Researcher: The target is Trigger factor C-terminal domain-containing protein, from the Parcubacteria group.

Target sequence: MSQKEVIQQFVDELIKQASLDDLPGELLDEQKKNLLAEVERRLGLAVARHLEGEDLDELSRLLETEDIETETLLEFFRSKVANFDELVKETLTKFATEFLQSFPAEIKV

Starting antibody Fv, numbered sequentially along each chain: VH: EVQLQQSGVELVRAGSSVKMSCKASGYTFTLFYMNWVKQRPGQGLEWIGYNYPRNGNTAYNEKFKGKTTLTVDKSSSTAYMQLRSLTSEDSAVYFCARQFPIPVLGGFDYWGQGTTLTVSS VL: DIQMTQIPSSLSASLGDRVSISCRASQDIDDRLNWYQQKPDGTIKLLIYFADKLQSGVPSRFSGSGSGTDYSLTISNLEQEDIATYFCQQLYSDTSTFGGGTKLEIK

Folding the sequences together gives this model.
């Protein structure tokens, strides 16, 4: 399973866990986009700790690109971090923990 | 360090009830499912159900509905499983196991040591 | 319920060998397949989650593969400590189910 597929699966599962999967199609799509963008931002920040000079400049340009493809961003991240799979897992676990703590347990109908 | 410490060996007579415990430490108890798993002697593993301490939700394997009640005490970070109307079929080792709610990030990553239940006639 | 068929039920191999254990689901489980090790003393630990993800602290000689209905656990360079019973688990449906187990012995 590719890293893009892992991240997409994570977003879908997080939405389900937060009881947001019954939203109307447009709202659901918007939530998926927002979660994906936040994951990408958090991964970018985690990767940035390992970068200097030209690589930091390139990361900044990628993060400022409005319609950057997720795969392009992930390929850059993977090229710069020796243990990127572990970095992804740590980042997603922290995000999910924070996200689920911020939602009331009673959102379910 | 994550630990799940289960209550001790149970020897009970048929027809009675038993309640066993699983005390969690080393992590935020409310953020993980607590699962229960049955293993009869020399046999495989059978999922019983889980409780989600965050909201009190439970899920049961249909086979165990009516046989089991799963509860938690958030203040002591302890999960409980009660088995009722015991028969010899209930003689087994019972495990608790935690699970992060997002399947792509893990499975049952920490297990208790097991509680052995023997049901006598 | 989703049936998990695990083959072989028992396996005997030598130190240093490469062995594989098969797990087949009765329907597509979309990679929601975990592998567990149960040592002779009864203790259980997670080895592999989501078909091919290695759990932290598990030696890299363990690997998972497969998709859809067919999954495998491979143990390379078999060591004495690998004497155990191995179980697959699907975590796709509301009712999780386990394979029947594979008992591994070192001759």
């Amino acid at each position: 399973m590719s890293q893009k597929e892992v991240i997409q699966q994570f977003v879908d599962e997080l939405i389900k866990q937060a009881s947001l999967d019954d939203l109307p199609g447009e709202l659901l799509d918007e939530q998926k986009k927002n979660l994906l963008a936040e994951v990408e931002r958090r991964l970018g920040l985690a990767v940035a700790r390992h970068l200097e000079g030209e690589d930091l400049d390139e990361l900044s340009r990628l993060l400022e690109t409005e319609d950057i493809e997720t795969e392009t961003l992930l390929e850059f991240f993977r090229s710069k971090v020796a243990n990127f799979d572990e970095l992804v897992k740590e980042t997603l676990t922290k995000f999910a923990t924070e996200f689920l703590q911020s939602f009331p347990a009673e959102i379910k109908v | 360090e994550v630990q799940l410490q289960q209550s001790g060996v149970e020897l009970v007579r048929a027809g009675s009830s038993v309640k066993m415990s699983c005390k969690a430490s080393g992590y935020t108890f409310t953020l993980f499912y607590m699962n229960w798993v049955k293993q009869r002697p020399g046999q495989g593993l059978e999922w019983i159900g889980y409780n989600y301490p965050r909201n009190g939700n439970t899920a049961y394997n249909e086979k165990f509905k009516g046989k089991t009640t799963l509860t938690v005490d958030k203040s002591s970070s302890t999960a409980y499983m009660q088995l009722r109307s015991l028969t010899s079929e209930d003689s087994a080792v019972y495990f608790c196991a935690r699970q992060f709610p997002i399947p792509v990030l893990g499975g049952f990553d920490y297990w208790g040591q097991g509680t052995t239940l023997t049901v006598s006639s | 319920d989703i049936q998990m068929t695990q083959i072989p039920s028992s396996l005997s191999a030598s130190l240093g060998d490469r062995v594989s254990i098969s797990c087949r689901a009765s329907q597509d489980i979309d990679d929601r397949l975990n592998w567990y090790q149960q040592k002779p003393d009864g203790t259980i630990k997670l080895l592999i989650y989501f078909a091919d993800k290695l759990q932290s602290g598990v030696p890299s000689r363990f690997s998972g593969s497969g998709s859809g209905t067919d999954y495998s656990l491979t143990i390379s360079n078999l060591e004495q400590e690998d004497i155990a019973t191995y179980f697959c688990q699907q975590l796709y449906s509301d009712t999780s189910t386990f394979g029947g187990g594979t008992k591994l012995e070192i001759k």

Modeller: All structures and effects on binding here are computed, judged from predicted interfaces rather than measured.

Researcher: The first step is heavy-chain Y52W, in CDR-H2. What does it do?

Modeller: It ranks about the same, so the starting design stays. Tyr52 only grazes target Gln17 and Leu100. The larger tryptophan rests against Leu100, and the backbone of heavy-chain Pro101 gains a hydrogen bond to Gln17, but these bring no clear benefit.

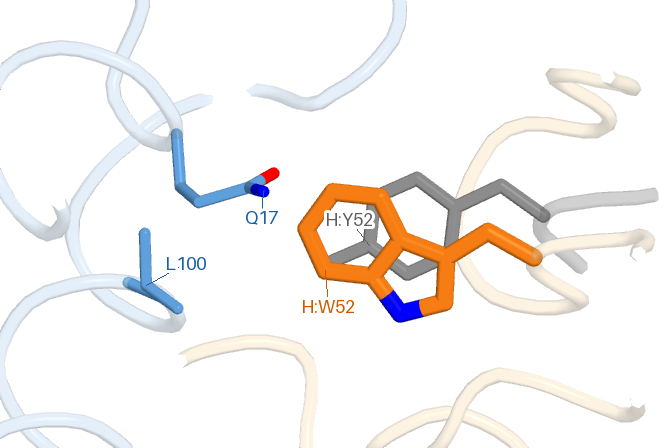
Heavy-chain Y52W near target Gln17 and Leu100, with the old side chain gray, the new one orange and target residues blue. These views use one predicted model apiece and draw its polar contacts as dashes; the text counts only contacts that most of the models share.

Researcher: What about heavy-chain I102A in CDR-H3, with light-chain D30Q in CDR-L1?

Modeller: That pair ranks far worse, with no reliable pose. Ile102 lies against target Phe10, Glu13, Leu14 and Gln17, while Asp30 has no steady partner. Alanine probably leaves a partly hydrophobic patch uncovered, though the swaps aren't tested separately.

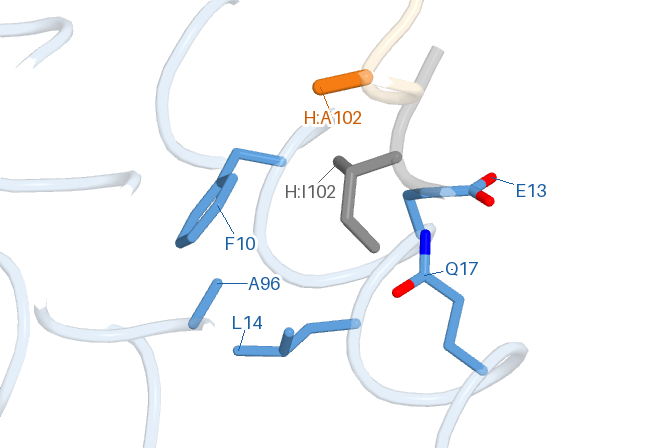
Heavy-chain I102A with target Phe10, Glu13, Leu14, Gln17 and Ala96.

Researcher: And heavy-chain N55Y in CDR-H2, with light-chain D30W?

Modeller: Far worse, and the complex can't be placed with confidence. Asn55 sits against Ala105 in a target loop. Both swaps replace small polar side chains with bulky rings, so crowding is possible, but the contacts don't establish a cause.

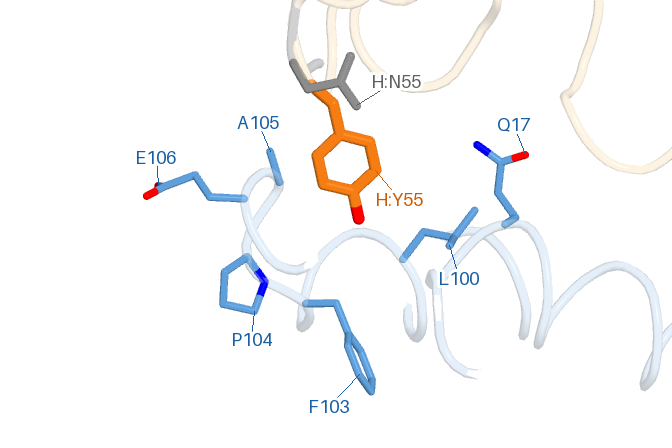
Heavy-chain N55Y overlaid on the earlier pose, near target Phe103, Pro104 and Ala105.

Researcher: How does the light chain take R32D in CDR-L1, plus Y49L in the framework?

Modeller: The design ranks far worse and has no dependable pose. Arg32 forms a salt bridge with target Glu13, and Tyr49 leans on target Lys89. Aspartate would put like charges together, and leucine removes the ring beside the lysine. Either could contribute.

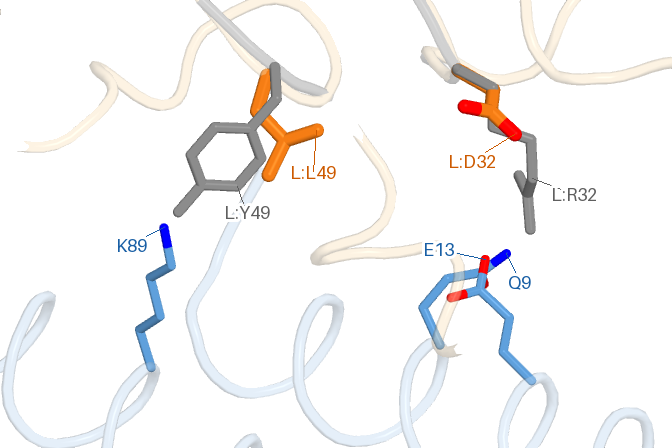
Light-chain R32D and Y49L overlaid on the earlier pose, with target Gln9, Glu13 and Lys89.

Researcher: Next are heavy-chain P103K and V104N, both in CDR-H3.

Modeller: Together they rank far worse, leaving the pose uncertain. Pro103 touches target Glu13. Val104 nestles against Gln9, Phe10 and Glu13, and its backbone hydrogen-bonds to Glu13. Polar asparagine may be a poor neighbor for that phenylalanine, and losing proline may loosen the loop.

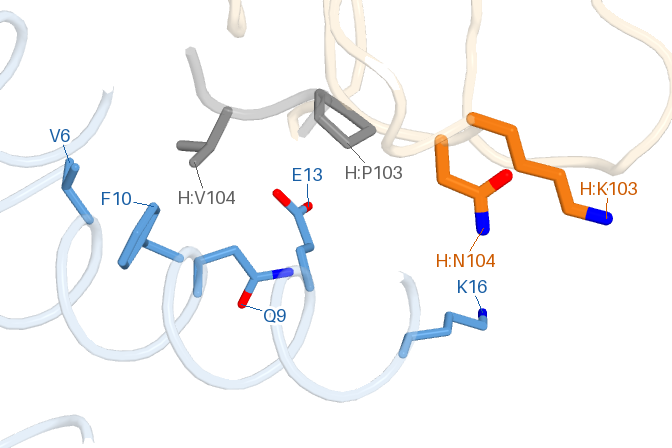
Heavy-chain P103K and V104N overlaid on the earlier pose, near target Gln9, Phe10 and Glu13.

Researcher: What happens with light-chain R32Y alone?

Modeller: It ranks better and becomes the best design so far. In place of arginine's salt bridge to target Glu13, tyrosine lies against both Gln9 and Glu13 and hydrogen-bonds to them. A ring with a polar tip seems to suit this helix face, even though heavy-chain Pro103 eases away from Glu13.

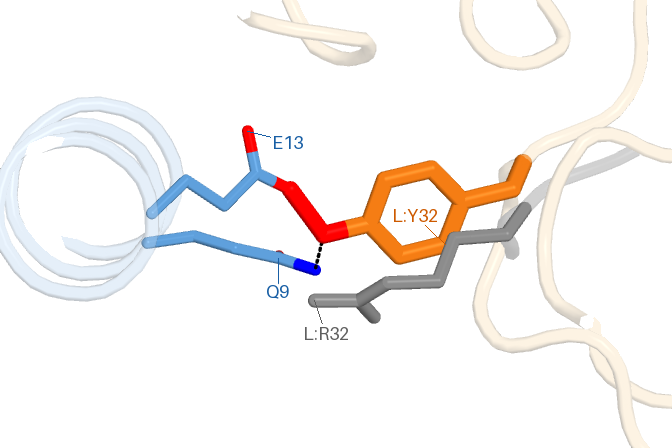
Light-chain R32Y with target Gln9 and Glu13.

Researcher: On that design, how do heavy-chain Y52H and light-chain S56Y, in CDR-L2, fare?

Modeller: They rank far worse, with no trustworthy pose. Ser56 hydrogen-bonds to target Glu86, and a much longer tyrosine may not preserve that geometry. Histidine also changes the ring beside target Gln17 and Leu100, so the cause stays open.

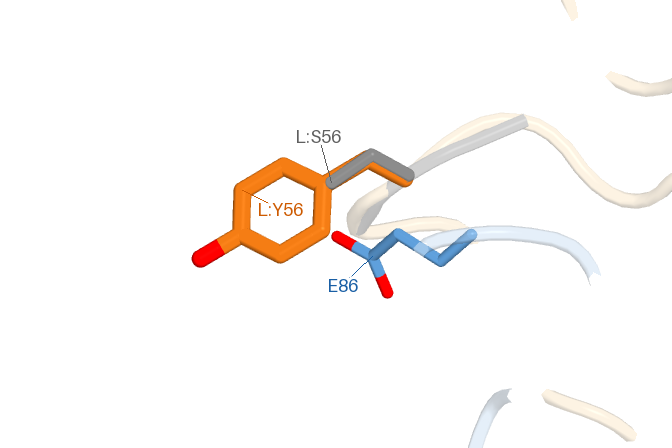
Light-chain S56Y overlaid on the earlier pose, beside target Glu86.

Researcher: And light-chain S56I by itself?

Modeller: This also ranks far worse. Isoleucine touches target Asn83 and Glu86, but has no hydroxyl for serine's hydrogen bond. The pose shifts: heavy-chain Tyr52 gains a bond to target Gln17, while heavy-chain Tyr33 loses its own and Arg54 lets go of the target's Leu100 backbone. A greasy side chain seems ill suited to this polar spot.

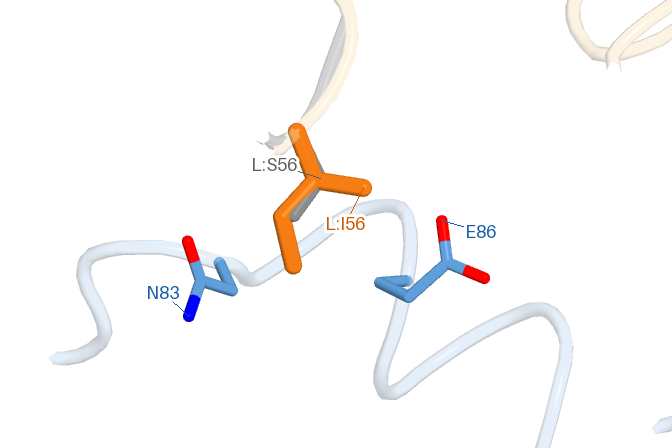
Light-chain S56I near target Asn83 and Glu86, with the old binder laid onto the new pose.

Researcher: What about heavy-chain R54Y in CDR-H2, with light-chain Y32N?

Modeller: The result ranks worse. Arg54 hydrogen-bonds to the backbone of target Leu100 and Phe103 and touches Ala105, whereas tyrosine only brushes that stretch. The short Asn32 hardly reaches target Gln9 and Glu13. Both sites give up hydrogen bonds, so both may contribute.

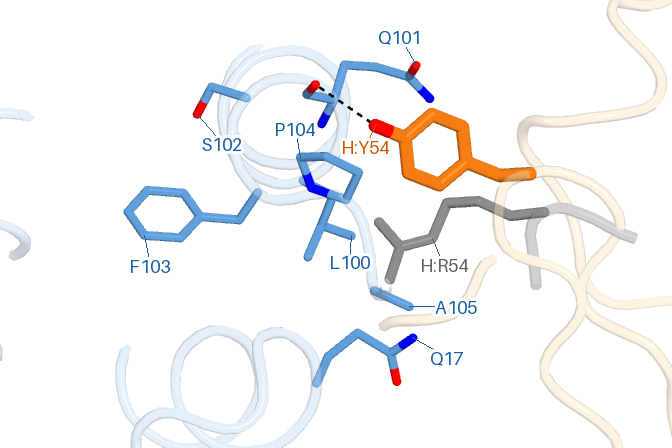
Heavy-chain R54Y near target Leu100, Gln101, Phe103, Pro104 and Ala105.

Researcher: Then heavy-chain Y33F, in CDR-H1, together with heavy-chain R54S?

Modeller: Far worse, and no convincing pose emerges. Phenylalanine lacks the hydroxyl that Tyr33 offers target Gln17, and serine is probably too short to reach the target backbone as Arg54 does. Their separate costs are unknown.

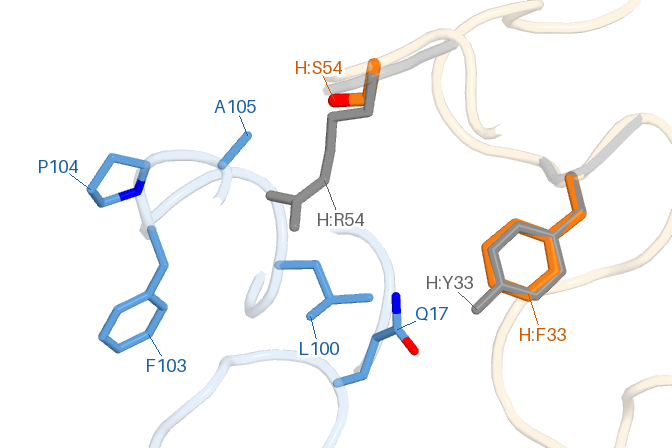
Heavy-chain Y33F and R54S overlaid on the earlier pose, near target Gln17, Leu100 and Phe103.

Researcher: How about heavy-chain P103R with light-chain D31K, in CDR-L1?

Modeller: This ranks better, and both swaps join the best design so far. Pro103 only skims target Glu13, while arginine makes a salt bridge and a backbone hydrogen bond to it. Asp31 hardly touches target Met1, while lysine forms a salt bridge with Glu5. Heavy-chain Val104 also reaches target Val6, and light-chain Asp30 bonds to Gln9, though light-chain Phe50 leaves Met1. Positive charges plausibly complement this acidic helix, but the credit belongs to the pair.

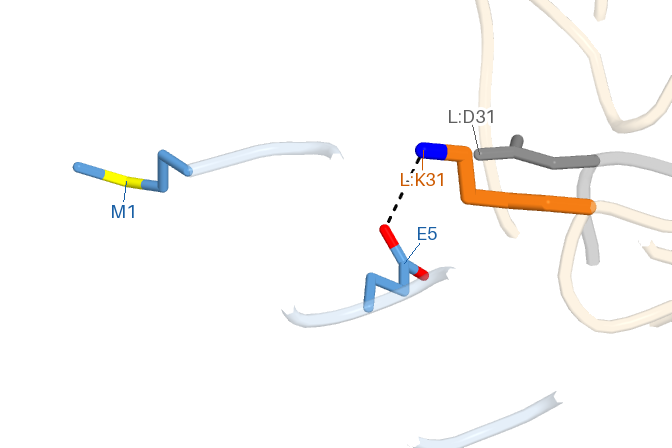
Light-chain D31K with target Met1 and Glu5.

Researcher: From there, what do heavy-chain Y33F and F100D, in CDR-H3, do?

Modeller: They rank far worse. Phe33 loses the bond to target Gln17. Phe100 covers target Thr93 and Ala96, but aspartate only grazes Thr93. The pose moves, heavy-chain Leu105 leaves Thr93, and light-chain Lys31 parts from Glu5. A small charged group probably can't replace the ring on this largely nonpolar patch, though Y33F may share the blame.

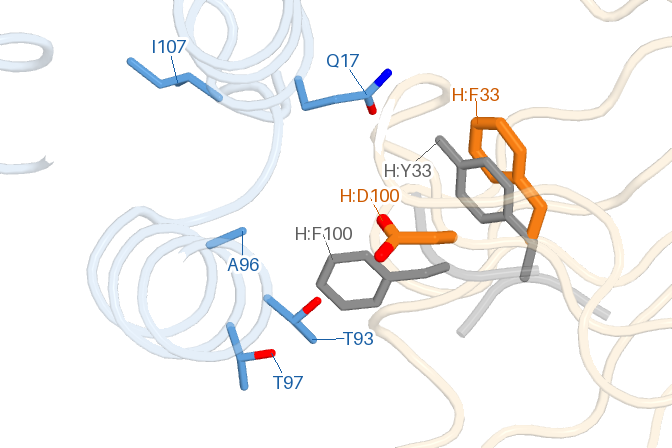
Heavy-chain Y33F and F100D near target Gln17, Thr93 and Ala96.

Researcher: And heavy-chain F100E with L105I, also in CDR-H3?

Modeller: Again the design ranks far worse. Isoleucine keeps leucine's contacts with target Phe10, Leu92 and Thr93, and its backbone bond to Lys89. Glutamate finds no steady partner, which makes losing Phe100 the likelier cause. Heavy-chain Tyr52 and Pro101 gain bonds to target Gln17, but the light chain loses contacts with Glu5, Val6 and Gln9.

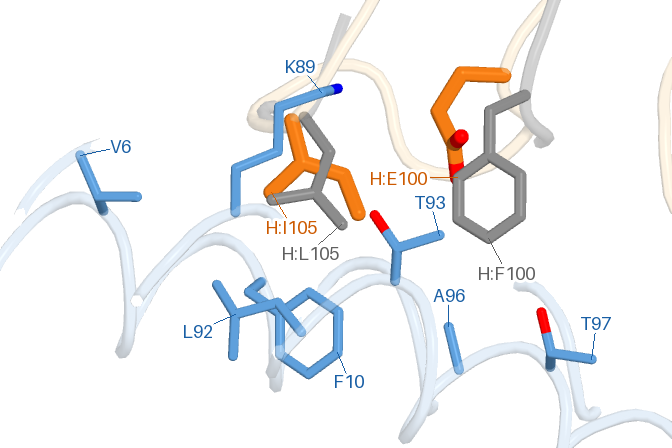
Heavy-chain F100E and L105I near target Phe10, Lys89, Leu92, Thr93 and Ala96.

Researcher: What comes of heavy-chain A59N in CDR-H2, with P101V in CDR-H3?

Modeller: The pair ranks better and is carried forward. Position 59 has no steady target contact with either side chain. Pro101 only brushes target Glu13 and Gln17, whereas valine settles against Gln17. Heavy-chain Tyr52 now bonds to Gln17, heavy-chain Leu31 meets target Leu100, and light-chain Lys53 meets Asp85. Valine may let the loop seat more closely, but an indirect effect of Asn59 can't be excluded.

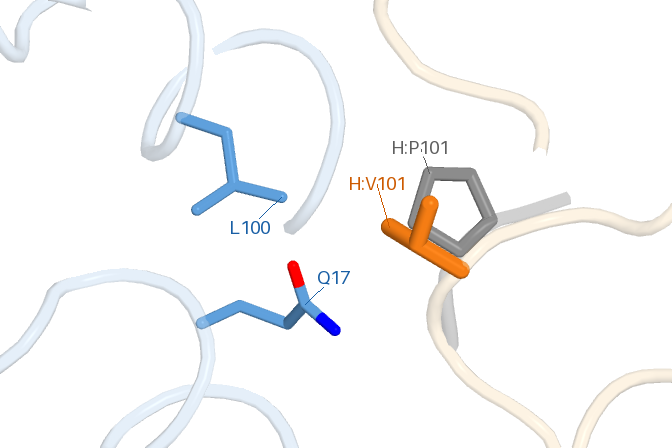
Heavy-chain P101V with target Gln17 and Leu100.

Researcher: Next, heavy-chain Y52S with R54Y?

Modeller: That ranks far worse. Serine loses Tyr52's hold on target Gln17. Tyr54 lies against Gln17 and Leu100 without the hydrogen bonds arginine now makes to their backbone. The binder shifts, and heavy-chain Tyr33 loses Gln17 too. New contacts from heavy-chain Thr28 and Leu31 apparently don't make up for that polar network.

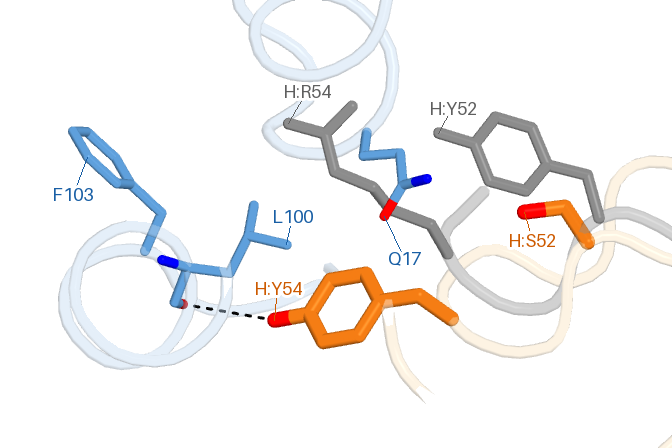
Heavy-chain Y52S and R54Y near target Gln17, Leu100 and Phe103, with the old binder laid onto the new pose.

Researcher: What does heavy-chain R54I do alone?

Modeller: It ranks far worse than the best design so far. Isoleucine's side chain can't hydrogen-bond to the backbone of target Gln17 and Leu100, and it scarcely reaches Ala105. Light-chain Lys53 also loses contact with target Asp85. This isolates Arg54, whose reach and hydrogen-bond donors are probably what every replacement tried fails to match.

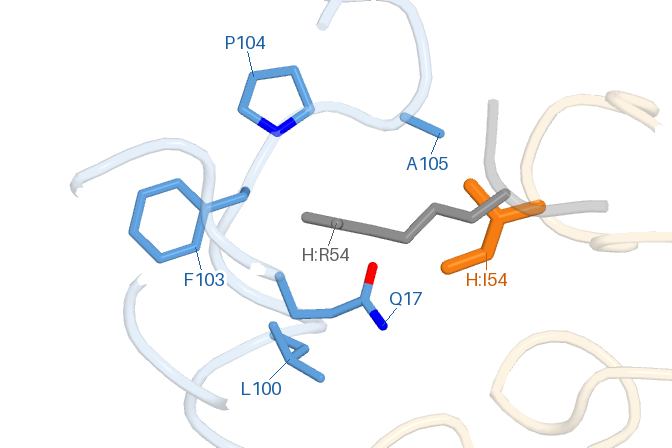
Heavy-chain R54I near target Gln17, Leu100 and Ala105.

Researcher: And heavy-chain Y33K with light-chain S56K?

Modeller: They rank worse. Ser56 by now only grazes target Glu86, and lysine makes salt bridges with Glu86 and Glu90. However, Lys33 loses tyrosine's bond to target Gln17, and light-chain Lys53 loses its salt bridge to Asp85. Those losses may outweigh the gain, leaving S56K's own value unknown.

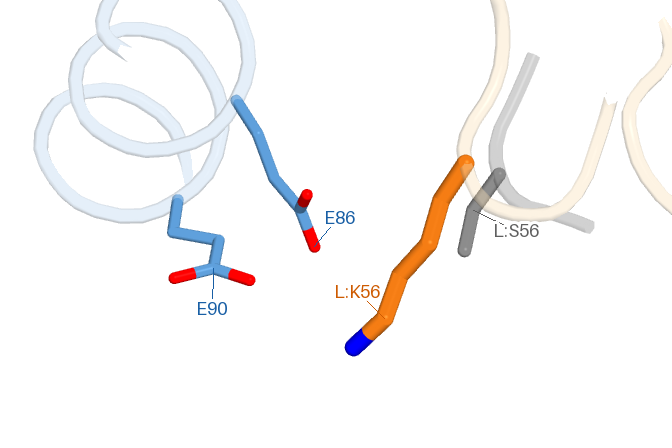
Light-chain S56K with target Glu86 and Glu90.

Researcher: Which design is best overall?

Modeller: The one carrying heavy-chain A59N, P101V and P103R, with light-chain D31K and R32Y. It ranks far better than the start, and its predicted interface is confident.

Final sequence: VH: EVQLQQSGVELVRAGSSVKMSCKASGYTFTLFYMNWVKQRPGQGLEWIGYNYPRNGNTNYNEKFKGKTTLTVDKSSSTAYMQLRSLTSEDSAVYFCARQFVIRVLGGFDYWGQGTTLTVSS VL: DIQMTQIPSSLSASLGDRVSISCRASQDIDKYLNWYQQKPDGTIKLLIYFADKLQSGVPSRFSGSGSGTDYSLTISNLEQEDIATYFCQQLYSDTSTFGGGTKLEIK

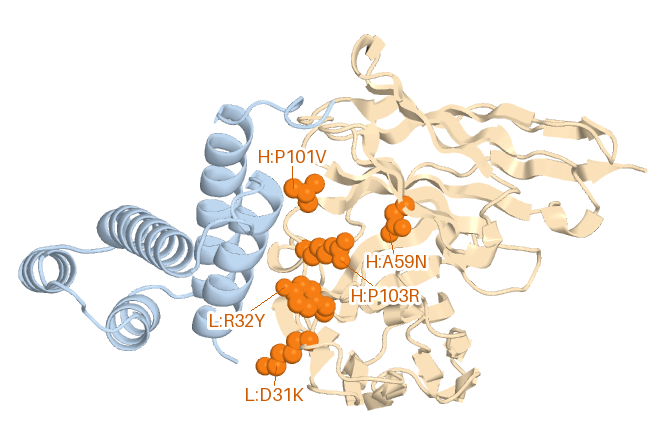
The final complex, with the target pale blue, the binder pale orange and side chains that differ from the start as orange spheres.

Researcher: What does this target want from a binder?

Modeller: The predictions favor a hydrophobic CDR-H3 core: heavy-chain Phe100, Ile102, Val104 and Leu105 covering target Phe10, Leu14, Leu92, Thr93 and Ala96. Beside it, they favor long hydrogen-bonding side chains, with heavy-chain Tyr33 and Tyr52 at target Gln17 and Arg54 reaching the target backbone. Heavy-chain Val101 rests on Gln17 too.

Along the target's first helix, they favor light-chain Tyr32 against Gln9 and Glu13. Light-chain Lys31 near Glu5 and heavy-chain Arg103 near Glu13 are favored as a pair, although Arg103 keeps only its backbone bond in the final model.

They argue most directly against isoleucine at heavy-chain 54 or light-chain 56. Paired swaps also caution against making the core smaller or more polar, removing Tyr33's hydroxyl, or facing target Glu13 with an acid. Extra contacts don't seem to help when established hydrogen bonds are lost.